# Designing a minibinder for N-acylglucosamine-6-phosphate 2-epimerase

The target is a bacterial N-acylglucosamine-6-phosphate 2-epimerase.

Target sequence: MESKRKLIERIKGGLIVSCQAKETDPHYWDDYTLHMAKAAIWGGAIALRLDTPNDIRKIKKISTIPIIGLWKVFNEKYDVFITPGMKYVRECIKAGADIIAVDATNRLVSEEKYAYEIIKEIKSEFPEVPILADIRNVDDANIALEEGADMIAPTLCRFDKNYKSTSKPDFELLCRLVQLCNEKKIGKVIMESKISTPEEAIISLYHGAYSVVVGNAITRPHITTQKFCDAINGYKEKRSLFYWENR

Starting minibinder: MTYREQLEEVEAIPDNREKFKAAVSLFAEVQNAKERMLREGTGTDEEIAEARVVIARSHKVKNEARS

Computed backbone of the complex, before any changes:
């Protein structure tokens, strides 16, 4: 059994790739996650973030890379869907997850239980498994750290009431999360959400992220294609206006 | 057509491949709609509750039809 400290040390300062295929992607197929994970490993990723025990098992068969496991499960009464109960935690760990990611917000998962409460349950049943708390904001992060999460990631920031949609990473939130960890002298910040360039990954590390997660920019080439097309179209529009104004 | 009615149509599809594709599409559409309503504060409690049900059931349908 690898210790919690050694697992956390293995992901320091590196790239984590989130390999979560969407069935609506234009070229989705059953092994899409496996092939994206192979590409990420080839490219030098130090860990993967994977959804479902099935995909976790597939990667464990071919690599010793650390896996941050989760399971998206949807409830008819509650909005929490990231690993929303101990039975899902157990299945991810049984499948080979080295690190477990959970919703750590103060949203309900049942009539009497909030999502963040799972942290103490995991610590009790699996004390050597690092916990990555998926949070919306600094208040969520503060609670998650007090409950004993090892790491926090702003993966759920789009569900914050004050969220402002943007194409860029929220570096202001990152800085506040790093400050929180420094003040408490506990926890590590894993920067995730809207990182689309190597430069943004470096900026994240510069601002104190322990490591960086990239998803769409690496694993969804149709989204990346769209970004290149949009930039080219904008250039062409500006060039047309320049010719008109110089005539 | 309501999302509940769309779900009932998806559940009734006899061919598993077509049912999977329809369930995937409905799941994605309603999940995006619910997230938008919650973010913007525009949905009624009833609309959001309906969306939760349809998301959960279409997710189950797509997983069952996939295998």
């Amino acid at each position: 059994m690898e210790s919690k400290r050694k697992l956390i040390e293995r992901i320091k300062g590196g790239l984590i790739v989130s390999c979560q295929a969407k069935e609506t992607d234009p070229h989705y197929w059953d092994d899409y996650t496996l092939h994206m994970a192979k590409a990420a490993i080839w490219g030098g990723a130090i860990a993967l973030r994977l959804d479902t025990p099935n995909d976790i098992r597939k990667i464990k068969k071919i690599s010793t890379i650390p896996i941050i496991g989760l399971w998206k499960v949807f409830n008819e009464k509650y909005d929490v869907f990231i690993t929303p109960g101990m039975k899902y935690v157990r299945e991810c760990i049984k499948a080979g997850a080295d690190i477990i990611a959970v919703d750590a917000t103060n949203r309900l998962v049942s009539e009497e239980k909030y999502a963040y409460e799972i942290i103490k349950e995991i610590k009790s049943e699996f004390p050597e498994v690092p916990i990555l708390a998926d949070i919306r904001n600094v208040d969520d992060a503060n609670i998650a750290l007090e409950e004993g999460a090892d790491m926090i990631a702003p993966t759920l920031c789009r569900f914050d009431k004050n969220y402002k949609s943007t194409s860029k990473p929220d570096f202001e939130l990152l800085c506040r999360l790093v400050q929180l960890c420094n003040e408490k002298k506990i926890g590590k910040v894993i920067m995730e959400s809207k990182i689309s360039t190597p430069e943004e990954a470096i900026i994240s590390l510069y601002h104190g992220a322990y490591s960086v997660v990239v998803g769409n920019a690496i694993t969804r080439p149709h989204i990346t294609t769209q970004k290149f097309c949009d930039a080219i179209n904008g250039y062409k529009e500006k060039r047309s206006l320049f010719y008109w104004e110089n005539r | 057509m309501t999302y509940r009615e769309q779900l009932e149509e998806v559940e009734a599809i006899p061919d598993n491949r077509e049912k999977f594709k329809a369930a995937v599409s409905l799941f994605a559409e309603v999940q995006n709609a619910k997230e938008r309503m919650l973010r913007e504060g525009t949905g009624t409690d009833e609309e959001i509750a309906e969306a939760r049900v349809v998301i959960a059931r279409s997710h189950k349908v797509k997983n069952e039809a996939r295998s």

All structures and effects described here come from prediction, and no binding was measured.

## Helices 2 and 3 against the target's loops

Consider first F27V/R52A, which is predicted to hurt binding badly. In the starting design, binder F27 in helix 2 rests on target F74, while R52 in helix 3 lies along target E76, K77 and Y78 and forms a salt bridge with D79. With both side chains shortened, no reliable bound arrangement emerges, and this variant cannot apportion the blame. The starting design remains the current lead.

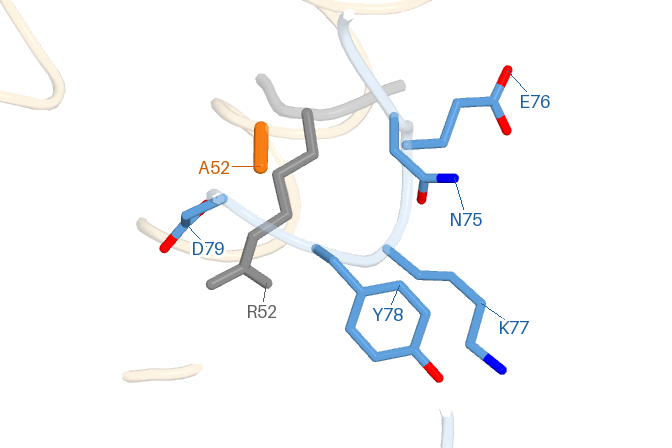
R52A beside target E76, K77, Y78 and D79, with the old side chain gray, the new one orange and target residues blue. Here and below, any dashes link polar atoms that lie close in one sampled model; a bond that most other predictions lack is treated as absent in the text.

If F20V/T44S is made, binding is likely to be comparable. In helix 2, F20 touches target E23, whereas the valine meets W29. Binder loop position 44 makes no lasting contact as either threonine or serine. Elsewhere, binder R39 gains a hydrogen bond to the backbone of target R158, and binder R66 loses its salt bridge to target D30. Neither substitution is kept.

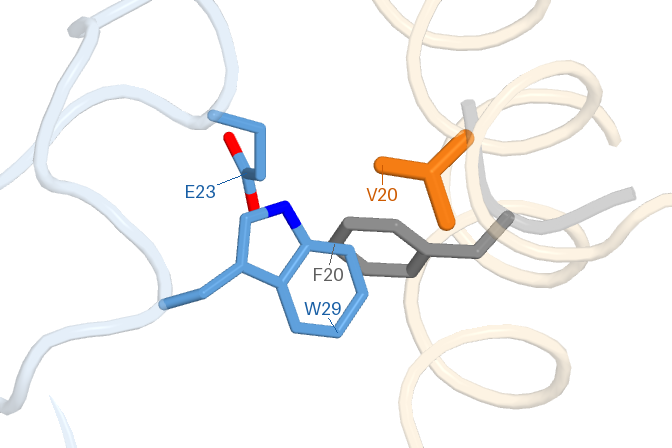
F20V with target E23 and W29.

For A56E, predicted binding moves sharply downward. A56 in helix 3 fits against target F74, N75 and E76, and the glutamate variant cannot be placed on the target with confidence. Probably the space is too tight for a longer side chain, and a negative charge beside E76 adds to the difficulty.

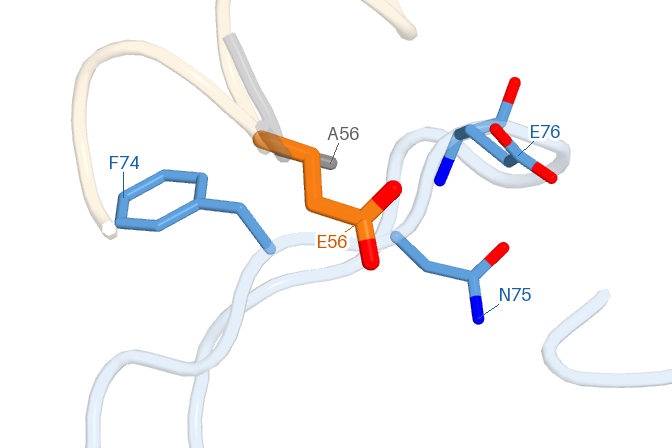
A56E with target F74, N75 and E76.

R52F is expected to weaken binding greatly. The phenylalanine still lies against target E76, K77, Y78 and D79, but cannot form the salt bridge to D79. Covering this stretch is apparently not enough, and its acidic residues seem to call for a positive partner.

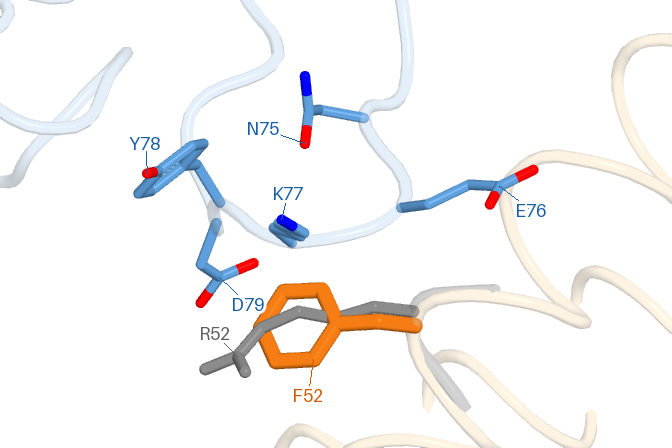
R52F against the target loop from N75 to D79.

## Charged side chains along the interface

Now take E35W, which leaves predicted binding about the same and is not adopted. E35 in helix 2 forms a salt bridge with target R158 and touches F159. Tryptophan gives up the bridge, keeps F159 and reaches target D79, while binder F20 picks up target Y28. Either the added packing compensates or the bridge contributes little.

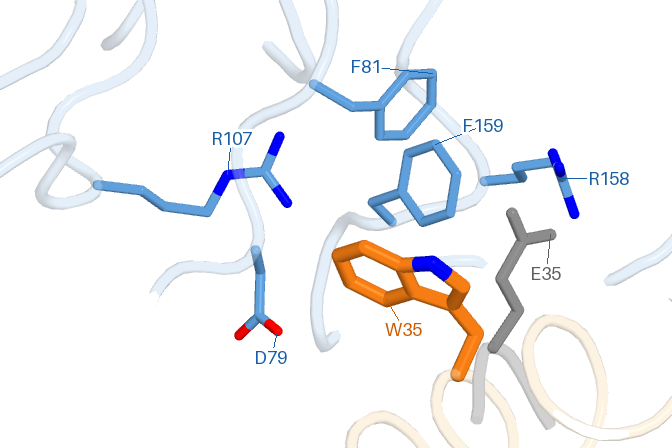
E35W among target D79, F81, R107, R158 and F159.

With R57Y, binding is likely to be poorer. R57 in helix 3 lies against target E76. Tyrosine keeps that contact and adds a hydrogen bond, but binder A56 loses touch with target F74. The new bond may be a poor exchange for that packing and for a positive charge near E76.

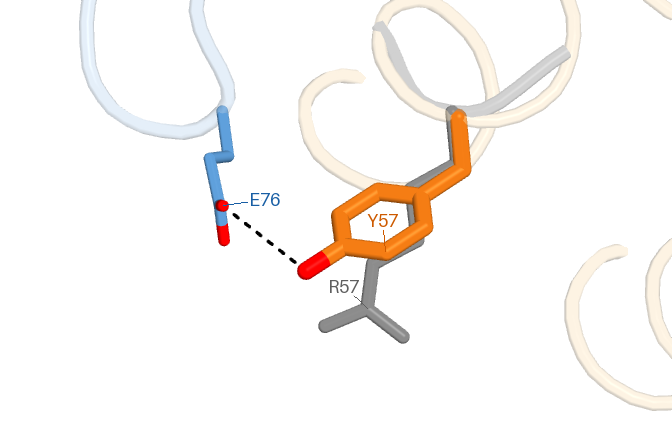
R57Y beside target E76.

E35R also sends predicted binding downward. The arginine touches target R158 and F159, but sets a positive charge beside R158 where an attraction used to be. Binder R66 also loses its bridge to target D30. Since tryptophan removes the R158 bridge without penalty, repulsion is the likelier explanation.

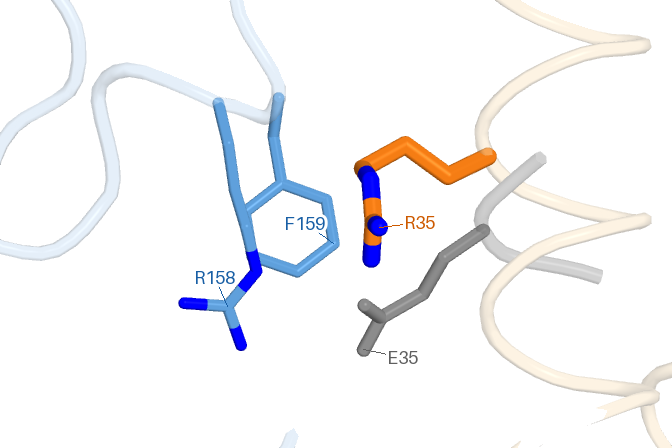
E35R with target R158 and F159.

R52E is expected to weaken binding severely. It puts an acid in place of the arginine that pairs with target D79 and lies along E76, and no dependable complex is obtained. Like the phenylalanine result, this suggests a need for positive charge here, with repulsion now a probable extra cost.

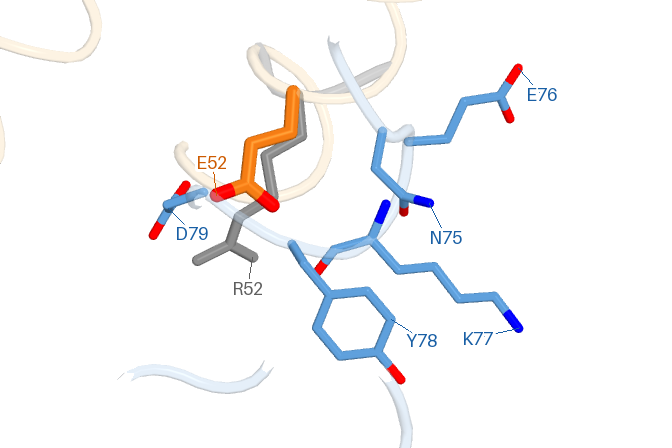
R52E, overlaid on the earlier design's pose, with target N75 through D79.

Turn to R66F, which hurts binding in the prediction. Near the end of helix 3, R66 forms salt bridges with target E23 and D30, and both hydrogen bonds to and rests on Y28. Phenylalanine packs against target Y28 and W29, and binder F20 also reaches Y28. This aromatic packing does not appear to repay the lost polar interactions. The starting design is still the current lead.

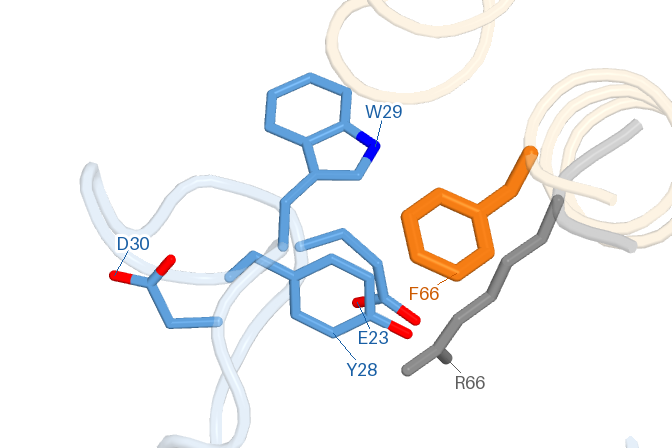
R66F with target E23, Y28, W29 and D30.

## The surfaces around target E23 and F74

If V24Y is made, binding is likely to be better. Binder V24 in helix 2 touches target E23 and T24, whereas tyrosine packs against E23 and hydrogen bonds to it. Other contacts shift too: binder R17 forms a salt bridge with target D25, binder K21 touches D25, and binder R39 bonds to the backbone of target R158. Target E23 loses binder F20 and its bridge to binder K62, and the bridge from binder R66 to target D30 goes. A larger side chain with a polar tip may suit this charged loop, though the rearrangement obscures the cause. This variant becomes the current lead.

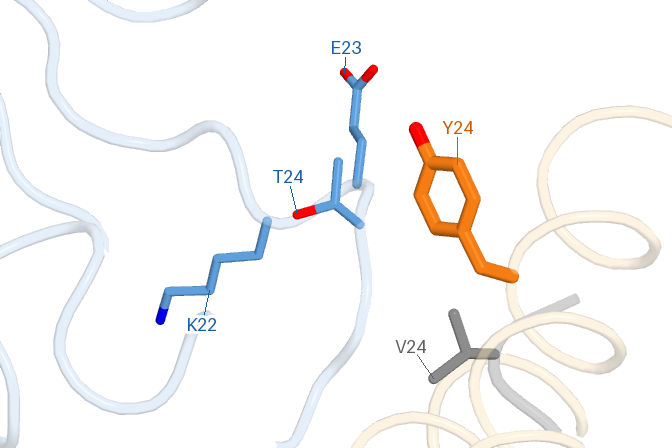
V24Y with target K22, E23 and T24.

For I55V, predicted binding shows no clear movement. Both isoleucine and valine at this helix 3 position rest on target F74, so the extra carbon seems dispensable. Peripheral contacts shuffle, with binder Y24 reaching target K22 and binder R52 leaving target Y78. The current lead keeps I55.

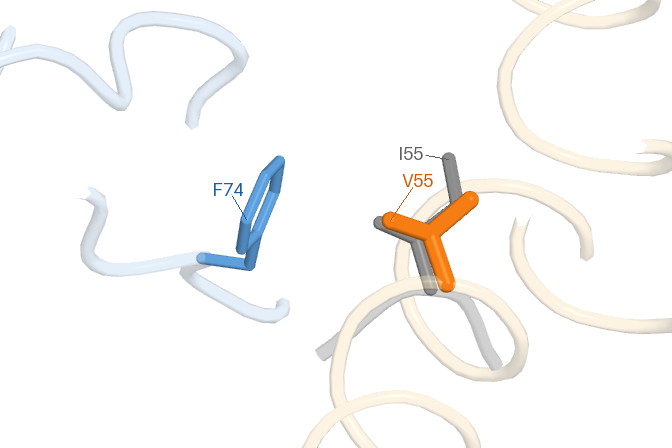
I55V against target F74.

F20V, now made alone on the current lead, is expected to improve binding. Here binder F20 rests on target P26, while valine contacts E23 and W29. Binder Y24 spreads onto target K22 and T24, binder K62 touches target E23, and binder R66 no longer sits near the like charge of target K22, although the R17 and K21 contacts with target D25 disappear. The smaller residue may let the tyrosine settle, which would explain why it brings no gain earlier, alongside V24 and T44S. The current lead now carries F20V/V24Y.

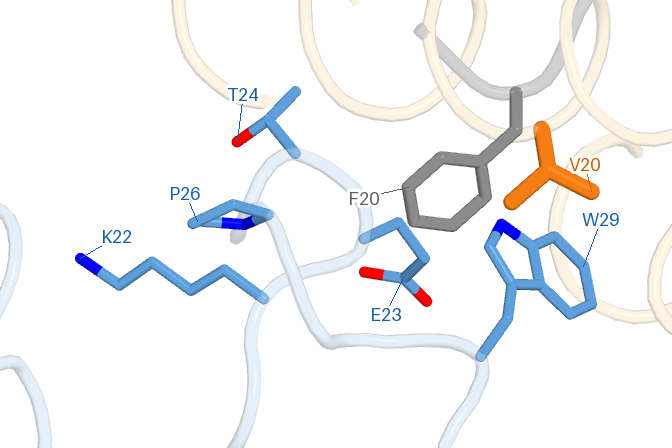
F20V with target K22, E23, T24, P26 and W29.

Next comes Y24V/H59L, which is predicted to hurt binding considerably. Restoring valine at binder position 24 keeps target E23 and T24 but gives up K22. Binder R17 and V20 both leave target W29, and V20 also leaves E23. In helix 3, leucine touches target F74 as histidine does. The lost contacts cluster around position 24, but a contribution from H59L cannot be excluded.

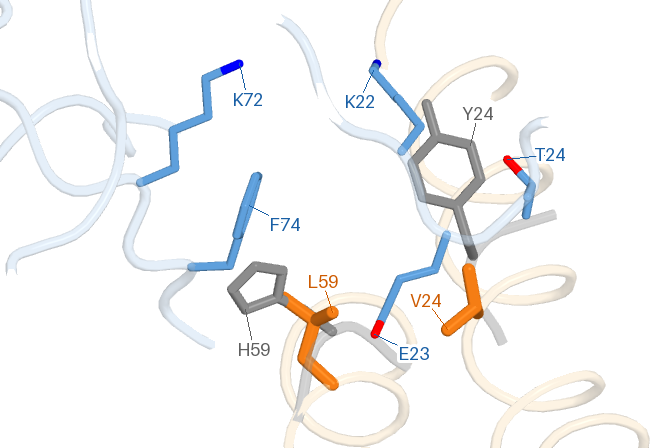
Y24V/H59L with target K22, E23, T24, K72 and F74.

## The loop from target F74 to F81

If R52A is made alone, binding is likely to be much poorer. In the current lead, R52 lies along target E76 and K77 and bridges to D79. Alanine offers neither the reach nor the charge, and no trustworthy complex forms. R52A could therefore account for the F27V/R52A result, which leaves the importance of binder F27 unresolved.

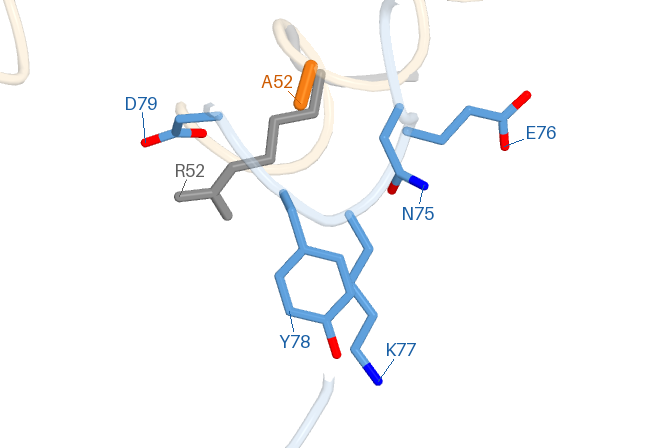
R52A with the target loop from N75 to D79.

With L38P, the computed trend in binding is flat. L38 in helix 2 only grazes target D79, proline makes no persistent contact, and binder R39 loses target K161. Proline usually disrupts helices, so its tolerance may reflect a position near the helix end. It is not retained.

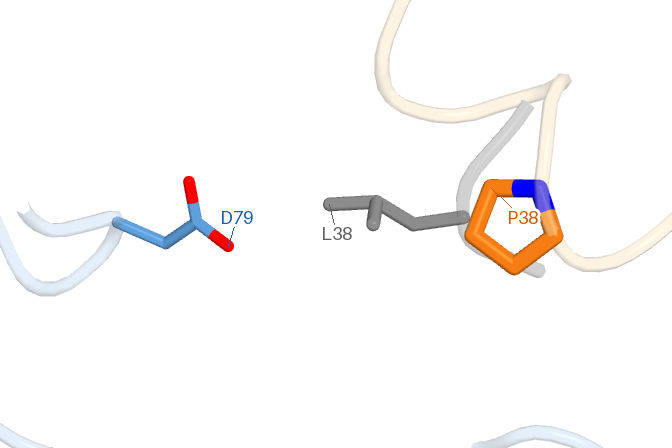
L38P near target D79.

L38E is likewise expected to leave binding as is. Glutamate brings a like charge close to target D79, and binder R39 loses its backbone hydrogen bond to target R158 and its contacts with K161 and Y163. That these changes cost so little suggests this edge carries little of the interface. L38 stays.

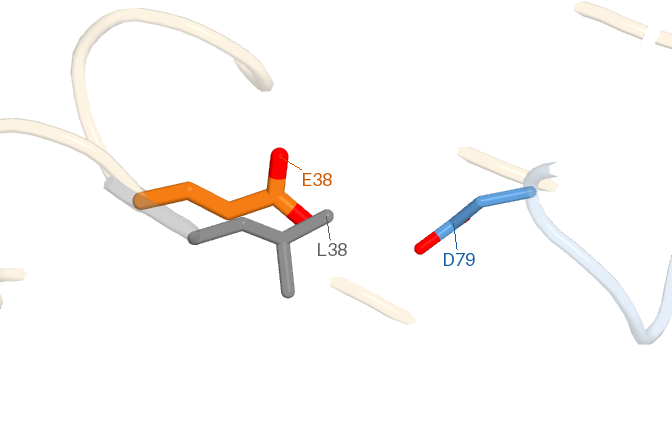
L38E near target D79.

Consider Q31H/H59F, which is predicted to help binding. Q31 in helix 2 only brushes target F74 and F81, whereas histidine packs against F81 and F159. Phenylalanine at binder position 59 keeps the contact with target F74. Binder E35 loses its bridge to target R158 and lies near the like charge of D79. Better packing of rings against the target's phenylalanines plausibly outweighs this, but neither substitution can be credited alone. Both enter the current lead.

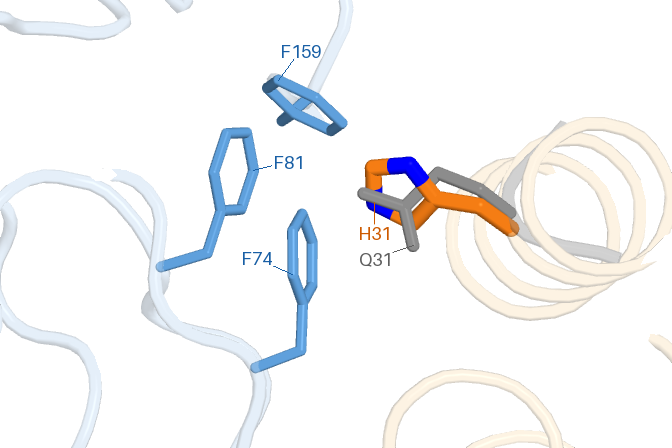
Q31H with target F74, F81 and F159.

If I55V is made in this background, binding is again likely to be comparable. Valine preserves the contact with target F74, while binder R39 gains target D160 and binder H31 loses target F159. Either branched hydrophobic residue seems adequate, and the current lead is unchanged.

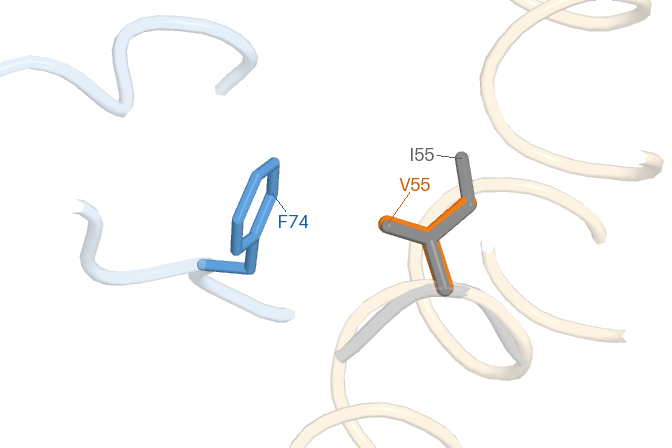
I55V beside target F74.

## The interface as a whole

The best design carries F20V/V24Y/Q31H/H59F. It is predicted to bind far better than the starting design, and its interface is modelled with confidence.

Final sequence: MTYREQLEEVEAIPDNREKVKAAYSLFAEVHNAKERMLREGTGTDEEIAEARVVIARSFKVKNEARS

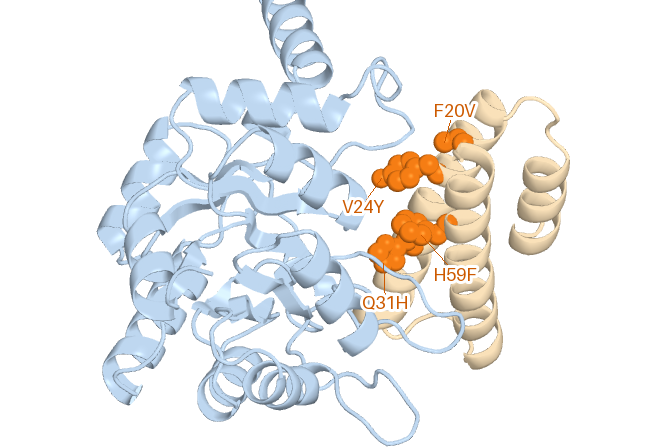
The final complex, with the target pale blue, the binder pale orange and side chains that differ from the start as orange spheres.

Along the target's loop from F74 to D79, the predictions favor arginine at binder position 52, bridging to D79, and a small residue at 56. Alanine, phenylalanine and glutamate at 52, and glutamate at 56, all carry large predicted penalties. Arginine is also preferred to tyrosine at binder position 57, beside target E76.

Target F74 is covered by the hydrophobic binder residues F27, I55, A56 and F59, with valine acceptable at 55. Phenylalanine at 59 is favored as a pair with histidine at 31, which meets target F81 and F159.

Around target E23 and W29, the predictions favor tyrosine at binder position 24 together with valine at 20. At binder position 66 they prefer arginine, which reaches target E23 and Y28, to phenylalanine.

Binder positions 35 and 38 appear more forgiving, although a positive charge at 35, facing target R158, is best avoided. Overall, the predictions favor positive side chains opposite the target's acidic loops and close packing against its aromatic rings.